Student: An arginine in a loop stands out at this site, which is otherwise helix and strand. It belongs to my target, a DUF6894 domain-containing protein from Bradyrhizobium: MRRYHFDLVDTNSVTDAGGALLADDDQARNVARDLAQEVRETRPQLVGRGYGISVRAANGAEVFRVEIDPKKENGR

The starting binder is an antibody Fv, numbered sequentially along each chain: VH: EVQLQESGPSLVKPSQTLSLTCSVTGDSITSGYWSWIRKFPGNKLEYMGYIDYDGDTYYHPSLKSRISITRDTSKNQYYLQLNSVTTEDTATYYCARGSFDYWGQGTSVTVSS VL: DIVLTQSPATLSVTPGDSVSLSCRASQSVGEKLHWYQQKSHESPRLLIKYAYLDMSGIPSRFSGSGSGTDFTLSINSVETEDFGMYFCQQSSNKPLTFGGGTKLEIK

The predicted pose of the binder on its target:
């Protein structure tokens, strides 16, 4: 179990989006995808502006990022 | 800081229409989803519905025939209207932002003759 | 509608005890299960969302776990301020539904 921290980020700002104790990076990526989807649904004005969900390990280092802007592979 | 505040009557007679207002400060109701939830005596919570950023609504199926959720974007307010109330509609009514991270304080409504 | 069944209905504990509150869904909700605390005469307070994610300002003694149909809210070393009602809520399917609640009370 590892501590992860989640932030909503753009070029100029960081907003705390919570923390979780999770089994691995794959589970953390799933949480980040859920957060990204919530932002797209509840704050559509942020879509298209380069926002992402930054996932940080316990040491503070970003391990990966999930963009909130949807890719065009599959609109469904 | 986002704040929601319910207002309206605390007593409504059976068969009348319950009308409540949610006043929102610190965020725009044209952003995201805005919900009504009620809590019955006995601690049962019921999600009633929402109005979204485009003004589209969703209503719980059991309420669909008698509920209306509307808004006034110039006042940053949204509204609950529940028609043909009975004593079973006695509850505390809350408004909440769609992620449910911010709730109003709740307003107690009694339906009684 | 997805029914959320919370157990136990009442949990009587002494401050310092560690407890687990259960929420079971009638069908899979994935990780779209959220936990709220409601103290007497207050509005619900979001504690955990997406089964695991603790909200800003929530004490670290609260944690969530589970996926699919079985979920747990854990409180390590209950404090006197923790007594009250706890509700789970799913956002996987409309209508959004809440569990019946667990009352955490002093023994």
């Amino acid at each position: 179990m590892r501590r992860y921290h989640f932030d909503l980020v753009d070029t100029n700002s960081v907003t705390d989006a919570g923390g979780a104790l999770l089994a691995d990076d794959d589970q953390a990526r799933n949480v980040a995808r859920d957060l990204a989807q919530e932002v797209r649904e509840t704050r559509p004005q942020l879509v298209g502006r380069g926002y992402g969900i930054s996932v940080r390990a316990a040491n503070g280092a970003e391990v990966f990022r999930v963009e909130i802007d949807p890719k065009k592979e599959n609109g469904r | 800081e986002v704040q929601l505040q319910e207002s309206g009557p605390s007593l409504v007679k059976p068969s009348q229409t319950l009308s409540l207002t949610c006043s929102v400060t610190g965020d725009s109701i044209t952003s995201g989803y805005w919900s009504w939830i009620r809590k019955f005596p006995g601690n049962k919570l019921e999600y009633m519905g929402y109005i979204d950023y485009d003004g589209d609504t969703y209503y719980h199926p059991s309420l669909k025939s008698r509920i209306s959720i509307t808004r006034d974007t110039s006042k940053n307010q949204y509204y609950l209207q529940l028609n043909s109330v009975t004593t079973e509609d006695t509850a505390t009514y809350y408004c909440a932002r769609g992620s449910f991270d911010y709730w109003g304080q709740g307003t107690s409504v009694t339906v009684s003759s | 509608d997805i029914v959320l069944t919370q157990s136990p209905a009442t949990l009587s504990v002494t401050p310092g005890d560690s407890v687990s509150l259960s929420c079971r869904a009638s069908q899979s909700v994935g990780e779209k299960l959220h936990w709220y605390q409601q103290k007497s005469h207050e509005s619900p307070r979001l504690l955990i969302k997406y089964a695991y994610l603790d909200m800003s300002g929530i004490p670290s003694r609260f944690s969530g776990s589970g996926s699919g149909t079985d979920f747990t809210l854990s409180i390590n070393s209950v404090e006197t301020e923790d007594f009250g009602m706890y509700f789970c809520q799913q956002s996987s399917n409309k209508p959004l539904t809440f569990g019946g609640g667990t009352k955490l009370e002093i023994k």

Tutor: That is target R43, on the side facing the heavy chain. Light CDR-L2 lies across the target's helix and strands. All structures and binding outcomes here are computed by a predictive model, not measured.

Student: Heavy G98, in CDR-H3, has no lasting contact with the target. Does G98M improve on the starting design, our incumbent?

Tutor: No, predicted binding is on par, so the incumbent stays. Methionine reaches target T42, with no evident gain.

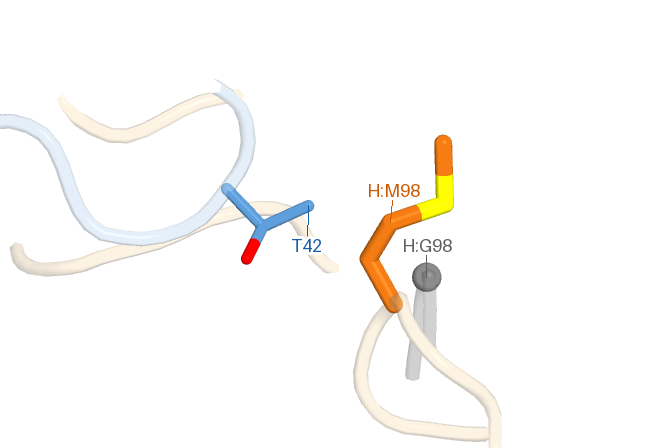
Heavy G98M beside target T42, with the old side chain gray, the new one orange and target residues blue. In every panel, a dashed line is a polar contact in that particular model; a bond that most other predictions lack is treated as absent in the text.

Student: Heavy Y33, in CDR-H1, rests against target E41 and T42. Light D54, in CDR-L2, forms a salt bridge with target R3 and hydrogen bonds with G19. How would you categorise heavy Y33V + light D54L?

Tutor: Affinity-enhancing, by prediction, and it becomes the incumbent. Valine keeps the T42 contact. Leucine loses the salt bridge but retains the backbone-to-backbone bond with G19. Light L53 and S56 gain packing with target V31 and D16 respectively, while heavy S31 trades its hydrogen bond to target Q45 for packing. The interface may settle more snugly, but this variant cannot apportion the credit.

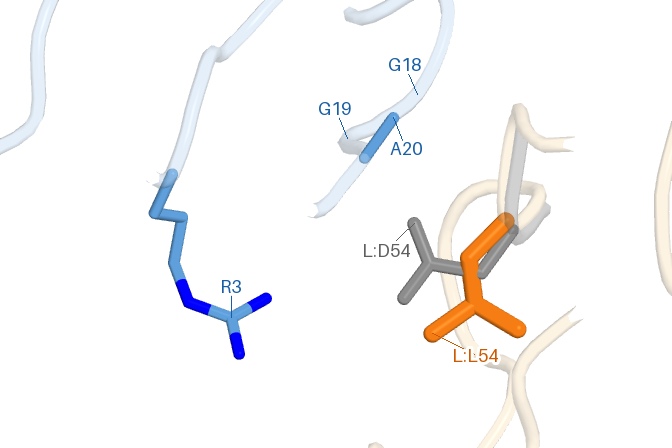
Light D54L with target R3, G18, G19 and A20.

Student: Heavy G32, in CDR-H1, grazes target T42, P44 and Q45. Light Y50, in CDR-L2, lies against target D34, L35 and E38, hydrogen bonding to E38. Should heavy G32R + light Y50A be avoided?

Tutor: Yes, predicted binding drops sharply, and the model cannot place the antibody reliably. Alanine removes a broad ring and its hydroxyl, while arginine adds bulk and charge. Either could be responsible.

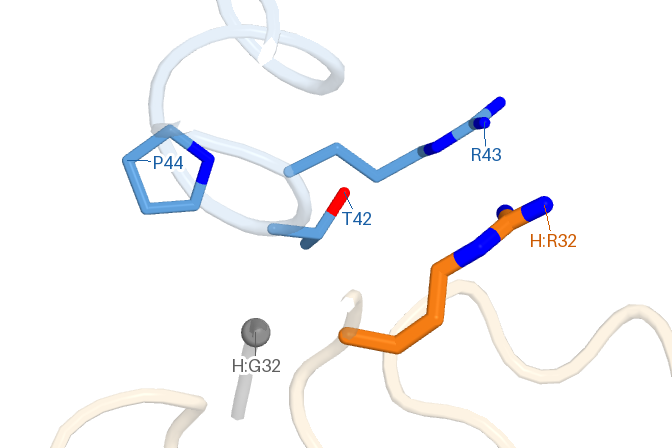
Heavy G32R with target T42, R43 and P44.

Student: In the current incumbent, heavy G98 just brushes target T42. Is G98M an improvement on this background?

Tutor: Yes, a predicted improvement, and we carry it forward. Methionine again lies against T42. This time heavy S99 also meets target E38, and heavy S31 gains a backbone hydrogen bond to target Q45. Perhaps the smaller residue at heavy 33 lets methionine fit better, since both touch T42. A substitution's value can depend on its neighbours.

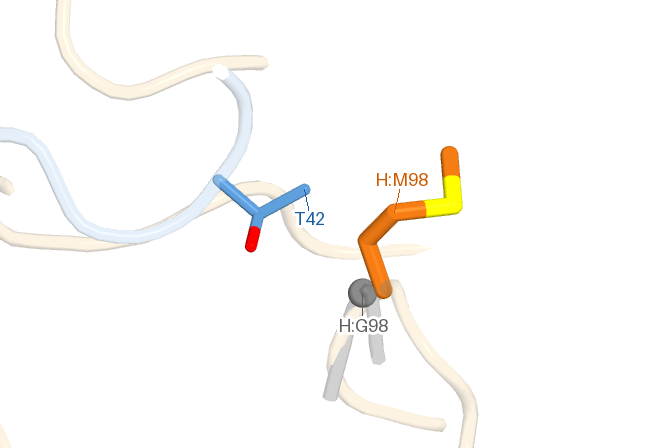
Heavy G98M next to target T42.

Student: Heavy V33 sits against target T42. Which category does V33E fall into?

Tutor: Strongly affinity-reducing, in the prediction. Glutamate only skims target E41 and T42. It probably sacrifices valine's compact fit while bringing a negative charge near E41.

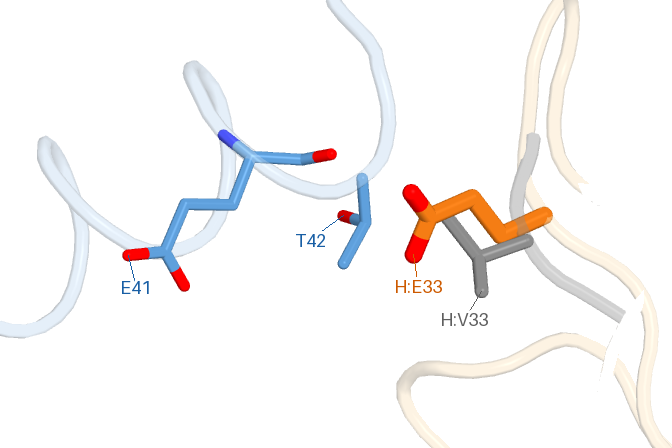
Heavy V33E with target E41 and T42.

Student: Light N93, in CDR-L3, makes no consistent target contact. Is N93S one to avoid?

Tutor: Not necessarily; it is predicted to be neutral, and we keep the incumbent. Serine makes no consistent contact either, which likely explains the indifference.

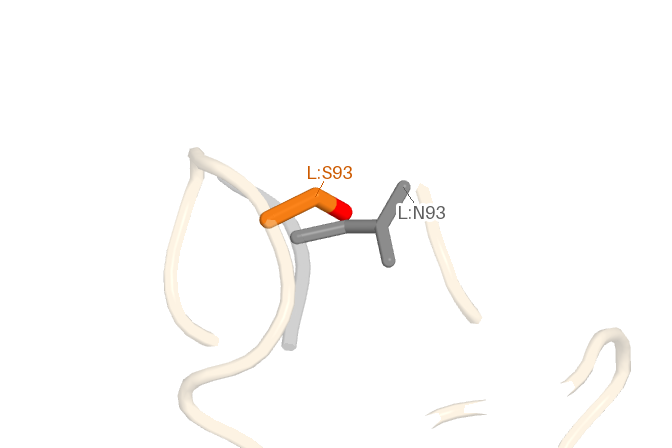
Light N93S, with no target residue near enough to be drawn.

Student: Heavy S99, in CDR-H3, touches target E38. Does S99P improve on the incumbent?

Tutor: Yes, modelled binding improves, making this the new incumbent. Proline keeps the E38 contact, although heavy M98 loses its packing with target T42 and heavy S31 its backbone bond to target Q45. The contacts don't explain the gain. Proline restricts the backbone, so it may hold the loop in a useful shape.

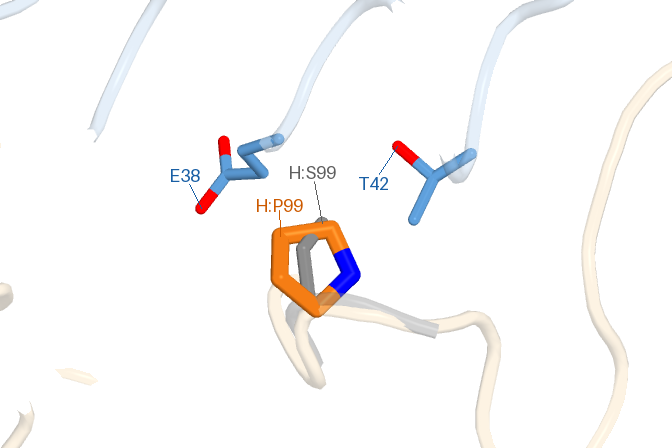
Heavy S99P with target E38 and T42.

Student: Light Y52, in CDR-L2, leans on target L22 and Q27 and hydrogen bonds to Q27. Where would you place Y52F?

Tutor: Affinity-neutral, as computed, so tyrosine stays. Phenylalanine loses the hydrogen bond but touches both residues, and heavy R97 gains contact with target R43. The ring seems to matter more than the hydroxyl.

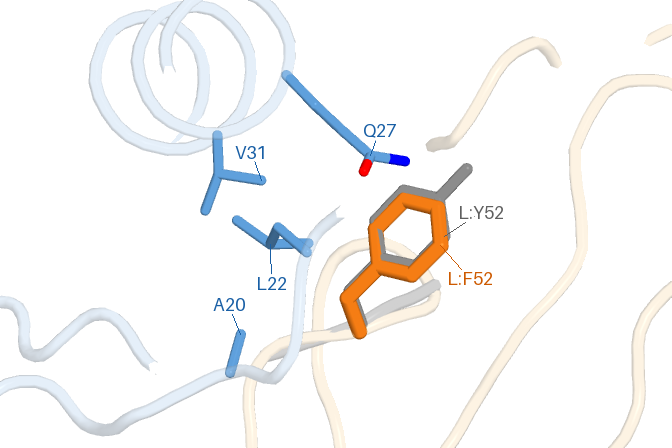
Light Y52F among target A20, L22, Q27 and V31.

Student: Heavy V33 still contacts target T42, and V33Y would restore the starting residue. Should it be avoided?

Tutor: Yes, predicted binding falls steeply. Yet tyrosine touches target E41 and T42 and hydrogen bonds to the E41 backbone, while heavy S31 gains a hydrogen bond to target R43. More contacts need not mean a better fit. Together with the glutamate result, this suggests a preference for something small and nonpolar, at least on this background.

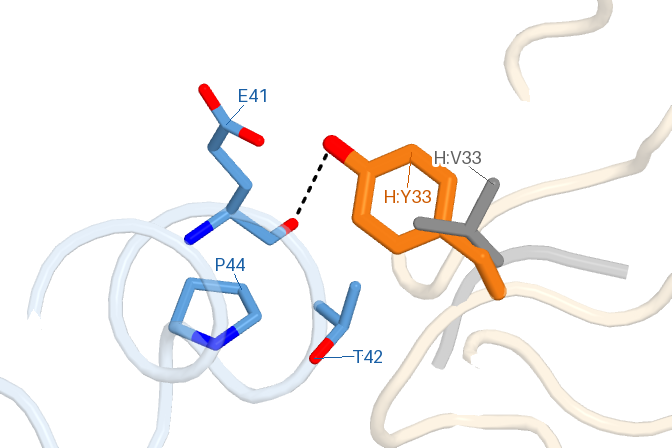
Heavy V33Y with target E41, T42 and P44.

Student: Light M55, in CDR-L2, lightly touches target A17, and heavy V33 meets target T42. Is heavy V33E + light M55G an improvement?

Tutor: No, it is a large predicted step backward. Glutamate again only grazes target E41 and T42, and glycine has no stable contact. Heavy P99 gains packing with T42 and heavy S31 a backbone bond to target Q45. V33E alone was very costly earlier, so it could account for the loss, leaving the effect of M55G unclear.

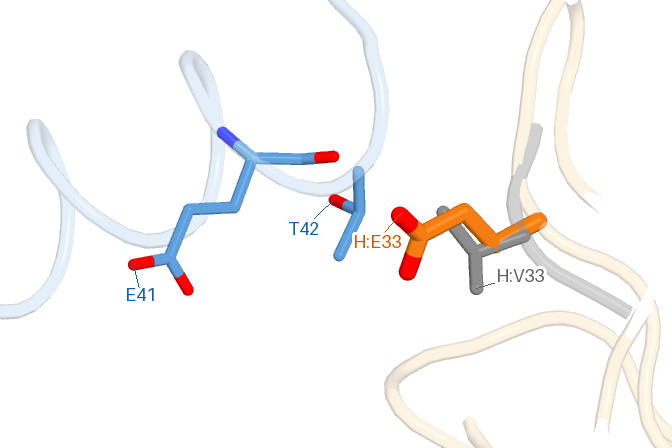
Heavy V33E facing target E41 and T42.

Student: Heavy S31, in CDR-H1, has a backbone hydrogen bond with target R43. How do you categorise S31D?

Tutor: Predicted affinity-neutral, so it is not adopted. Aspartate rests against target Q45, and the backbone bond moves there too. No salt bridge with R43 appears, so this looks like an even exchange.

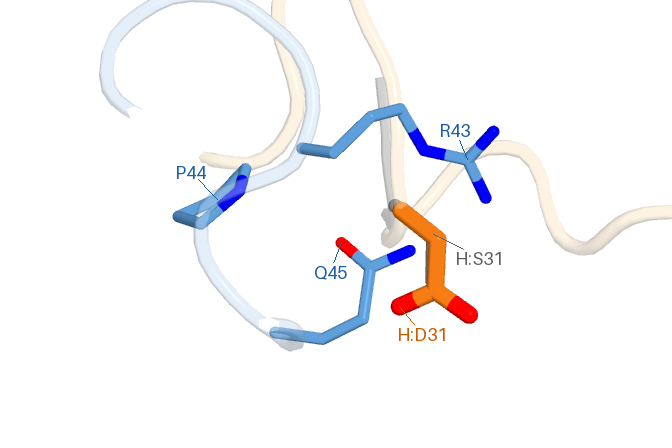
Heavy S31D with target R43, P44 and Q45.

Student: Light E31, in CDR-L1, is close to target D34, and both are negative. Should we steer clear of E31S?

Tutor: Not necessarily; expected binding is about the same, and the incumbent stands. Serine removes the like-charge pairing and hardly reaches D34. Any repulsion was probably weak, perhaps screened by water.

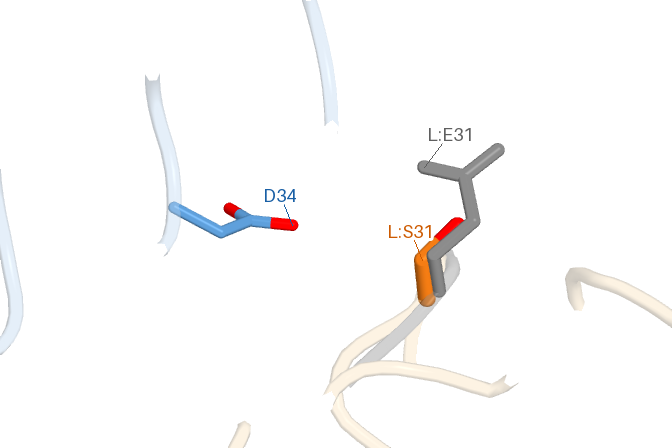
Light E31S near target D34.

Student: Heavy Y53, in CDR-H2, lies against target P44. Is Y53R better than the incumbent?

Tutor: No, the prediction is a major step backward. Arginine still touches P44. Heavy S31 gains a backbone bond to target Q45, heavy P99 meets target T42, and light Y50 meets target L35, so the contacts alone don't explain the loss. Aromatic rings pair well with proline, and a flexible, charged side chain may be a poor replacement.

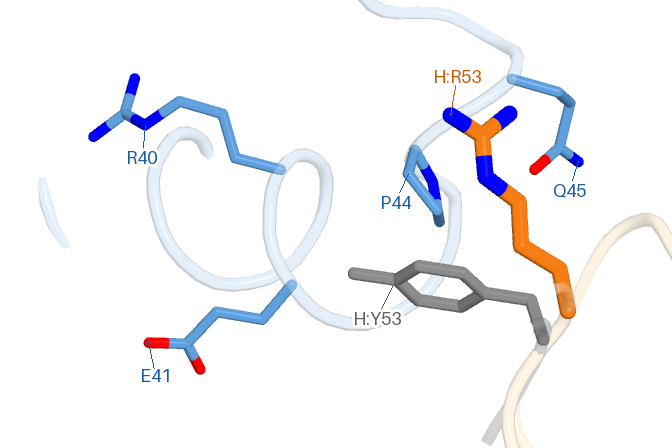
Heavy Y53R with target R40, E41, P44 and Q45.

Student: Heavy G32 brushes target T42, and light E31 remains near the similarly charged target D34. What category fits heavy G32R + light E31D?

Tutor: Affinity-neutral in the model, so neither is kept. Arginine lies against target R43 despite their shared charge, while heavy R97 is no longer close to R43. Aspartate remains near D34. Light K32 gains a salt bridge with D34, and light K49 loses packing with target E38. These changes may cancel. Since G32R is tolerated here, light Y50A becomes the likelier cause of the earlier drop, though the backgrounds differ.

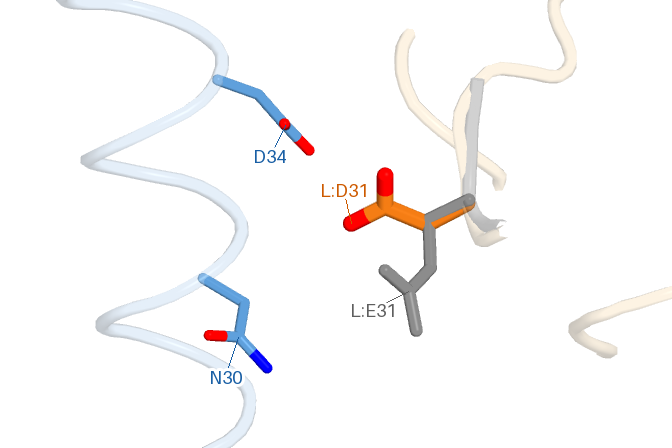
Light E31D with target N30 and D34.

Student: Heavy V33 contacts target T42, while light Y50 covers target D34 and E38 and hydrogen bonds to E38. Should heavy V33W + light Y50K be avoided?

Tutor: Yes, computed binding drops heavily, and no trustworthy arrangement of the complex emerges. Lysine might seem suited to those acidic residues, but it gives up the ring. Tryptophan is also bulkier than the tyrosine that fared poorly at heavy 33. Either or both may be to blame.

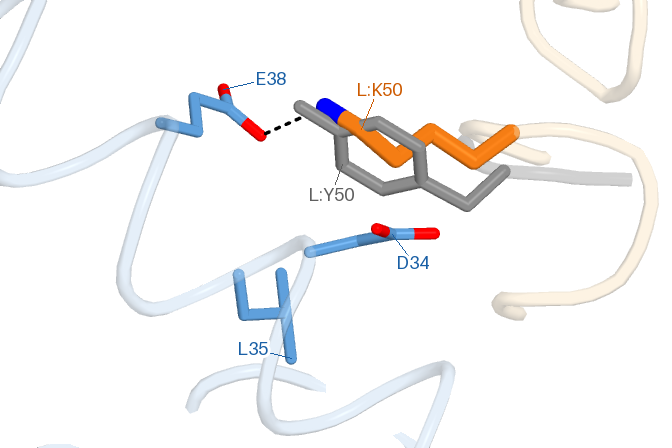
Light Y50K with target D34, L35 and E38.

Student: Heavy Y53 touches target P44. Light L53, in CDR-L2, nestles among target F6, G18, G19, V31 and L35. Is heavy Y53W + light L53I an improvement?

Tutor: No, it is a predicted step backward. Tryptophan keeps P44 and adds target E41, and light Y50 gains target L35. Isoleucine holds G18, V31 and L35 but loses F6 and G19. Branching nearer the backbone may fit this hydrophobic patch less well, though the two substitutions cannot be separated.

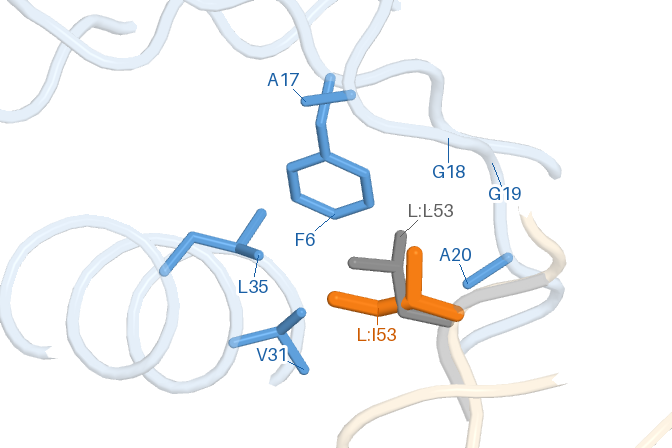
Light L53I with target F6, A17, G18, G19, A20, V31 and L35.

Student: Which design comes out best overall?

Tutor: The one carrying heavy Y33V + G98M + S99P and light D54L. It is predicted to bind far better than the start, with a confidently modelled interface. Its sequence is: VH: EVQLQESGPSLVKPSQTLSLTCSVTGDSITSGVWSWIRKFPGNKLEYMGYIDYDGDTYYHPSLKSRISITRDTSKNQYYLQLNSVTTEDTATYYCARMPFDYWGQGTSVTVSS VL: DIVLTQSPATLSVTPGDSVSLSCRASQSVGEKLHWYQQKSHESPRLLIKYAYLLMSGIPSRFSGSGSGTDFTLSINSVETEDFGMYFCQQSSNKPLTFGGGTKLEIK

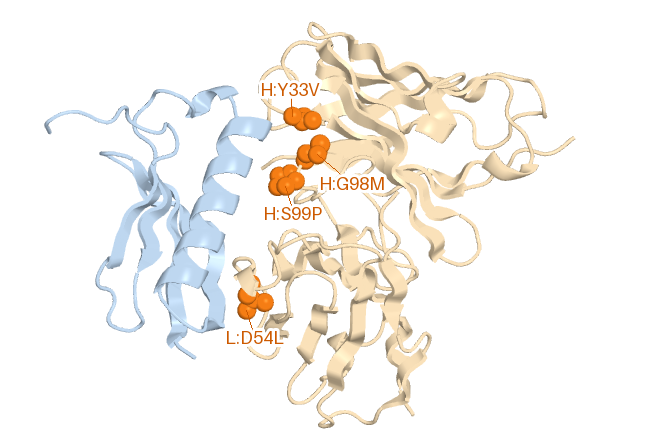
The final complex, with the target pale blue, the binder pale orange and side chains that differ from the start as orange spheres.

Student: What does this target want from a binder?

Tutor: The predictions favor an interface built around light CDR-L2. Keep leucine at light 53 for the patch around target F6, V31 and L35, and tyrosine at light 50 against target D34 and E38, beside the salt bridge from light framework K49 to E38. The case for both rests on contacts and paired substitutions. Either tyrosine or phenylalanine serves at light 52, against target L22 and Q27. Light 54 bonds to target G19 through its backbone and can do without an acidic side chain, while light S56 bonds to target D16.

On the heavy chain, the predictions favor compact valine at 33 against target T42, tyrosine at 53 against P44, and proline at 99 against E38, preceded by methionine, which helped only on the altered background. Target R43 is met by a salt bridge from heavy D27 and a backbone bond from heavy S31.

Little is expected from the substitutions seen at heavy 31, light 31 or light 93. Avoid acidic or bulky residues at heavy 33 and arginine at heavy 53, and be wary of removing the ring at light 50.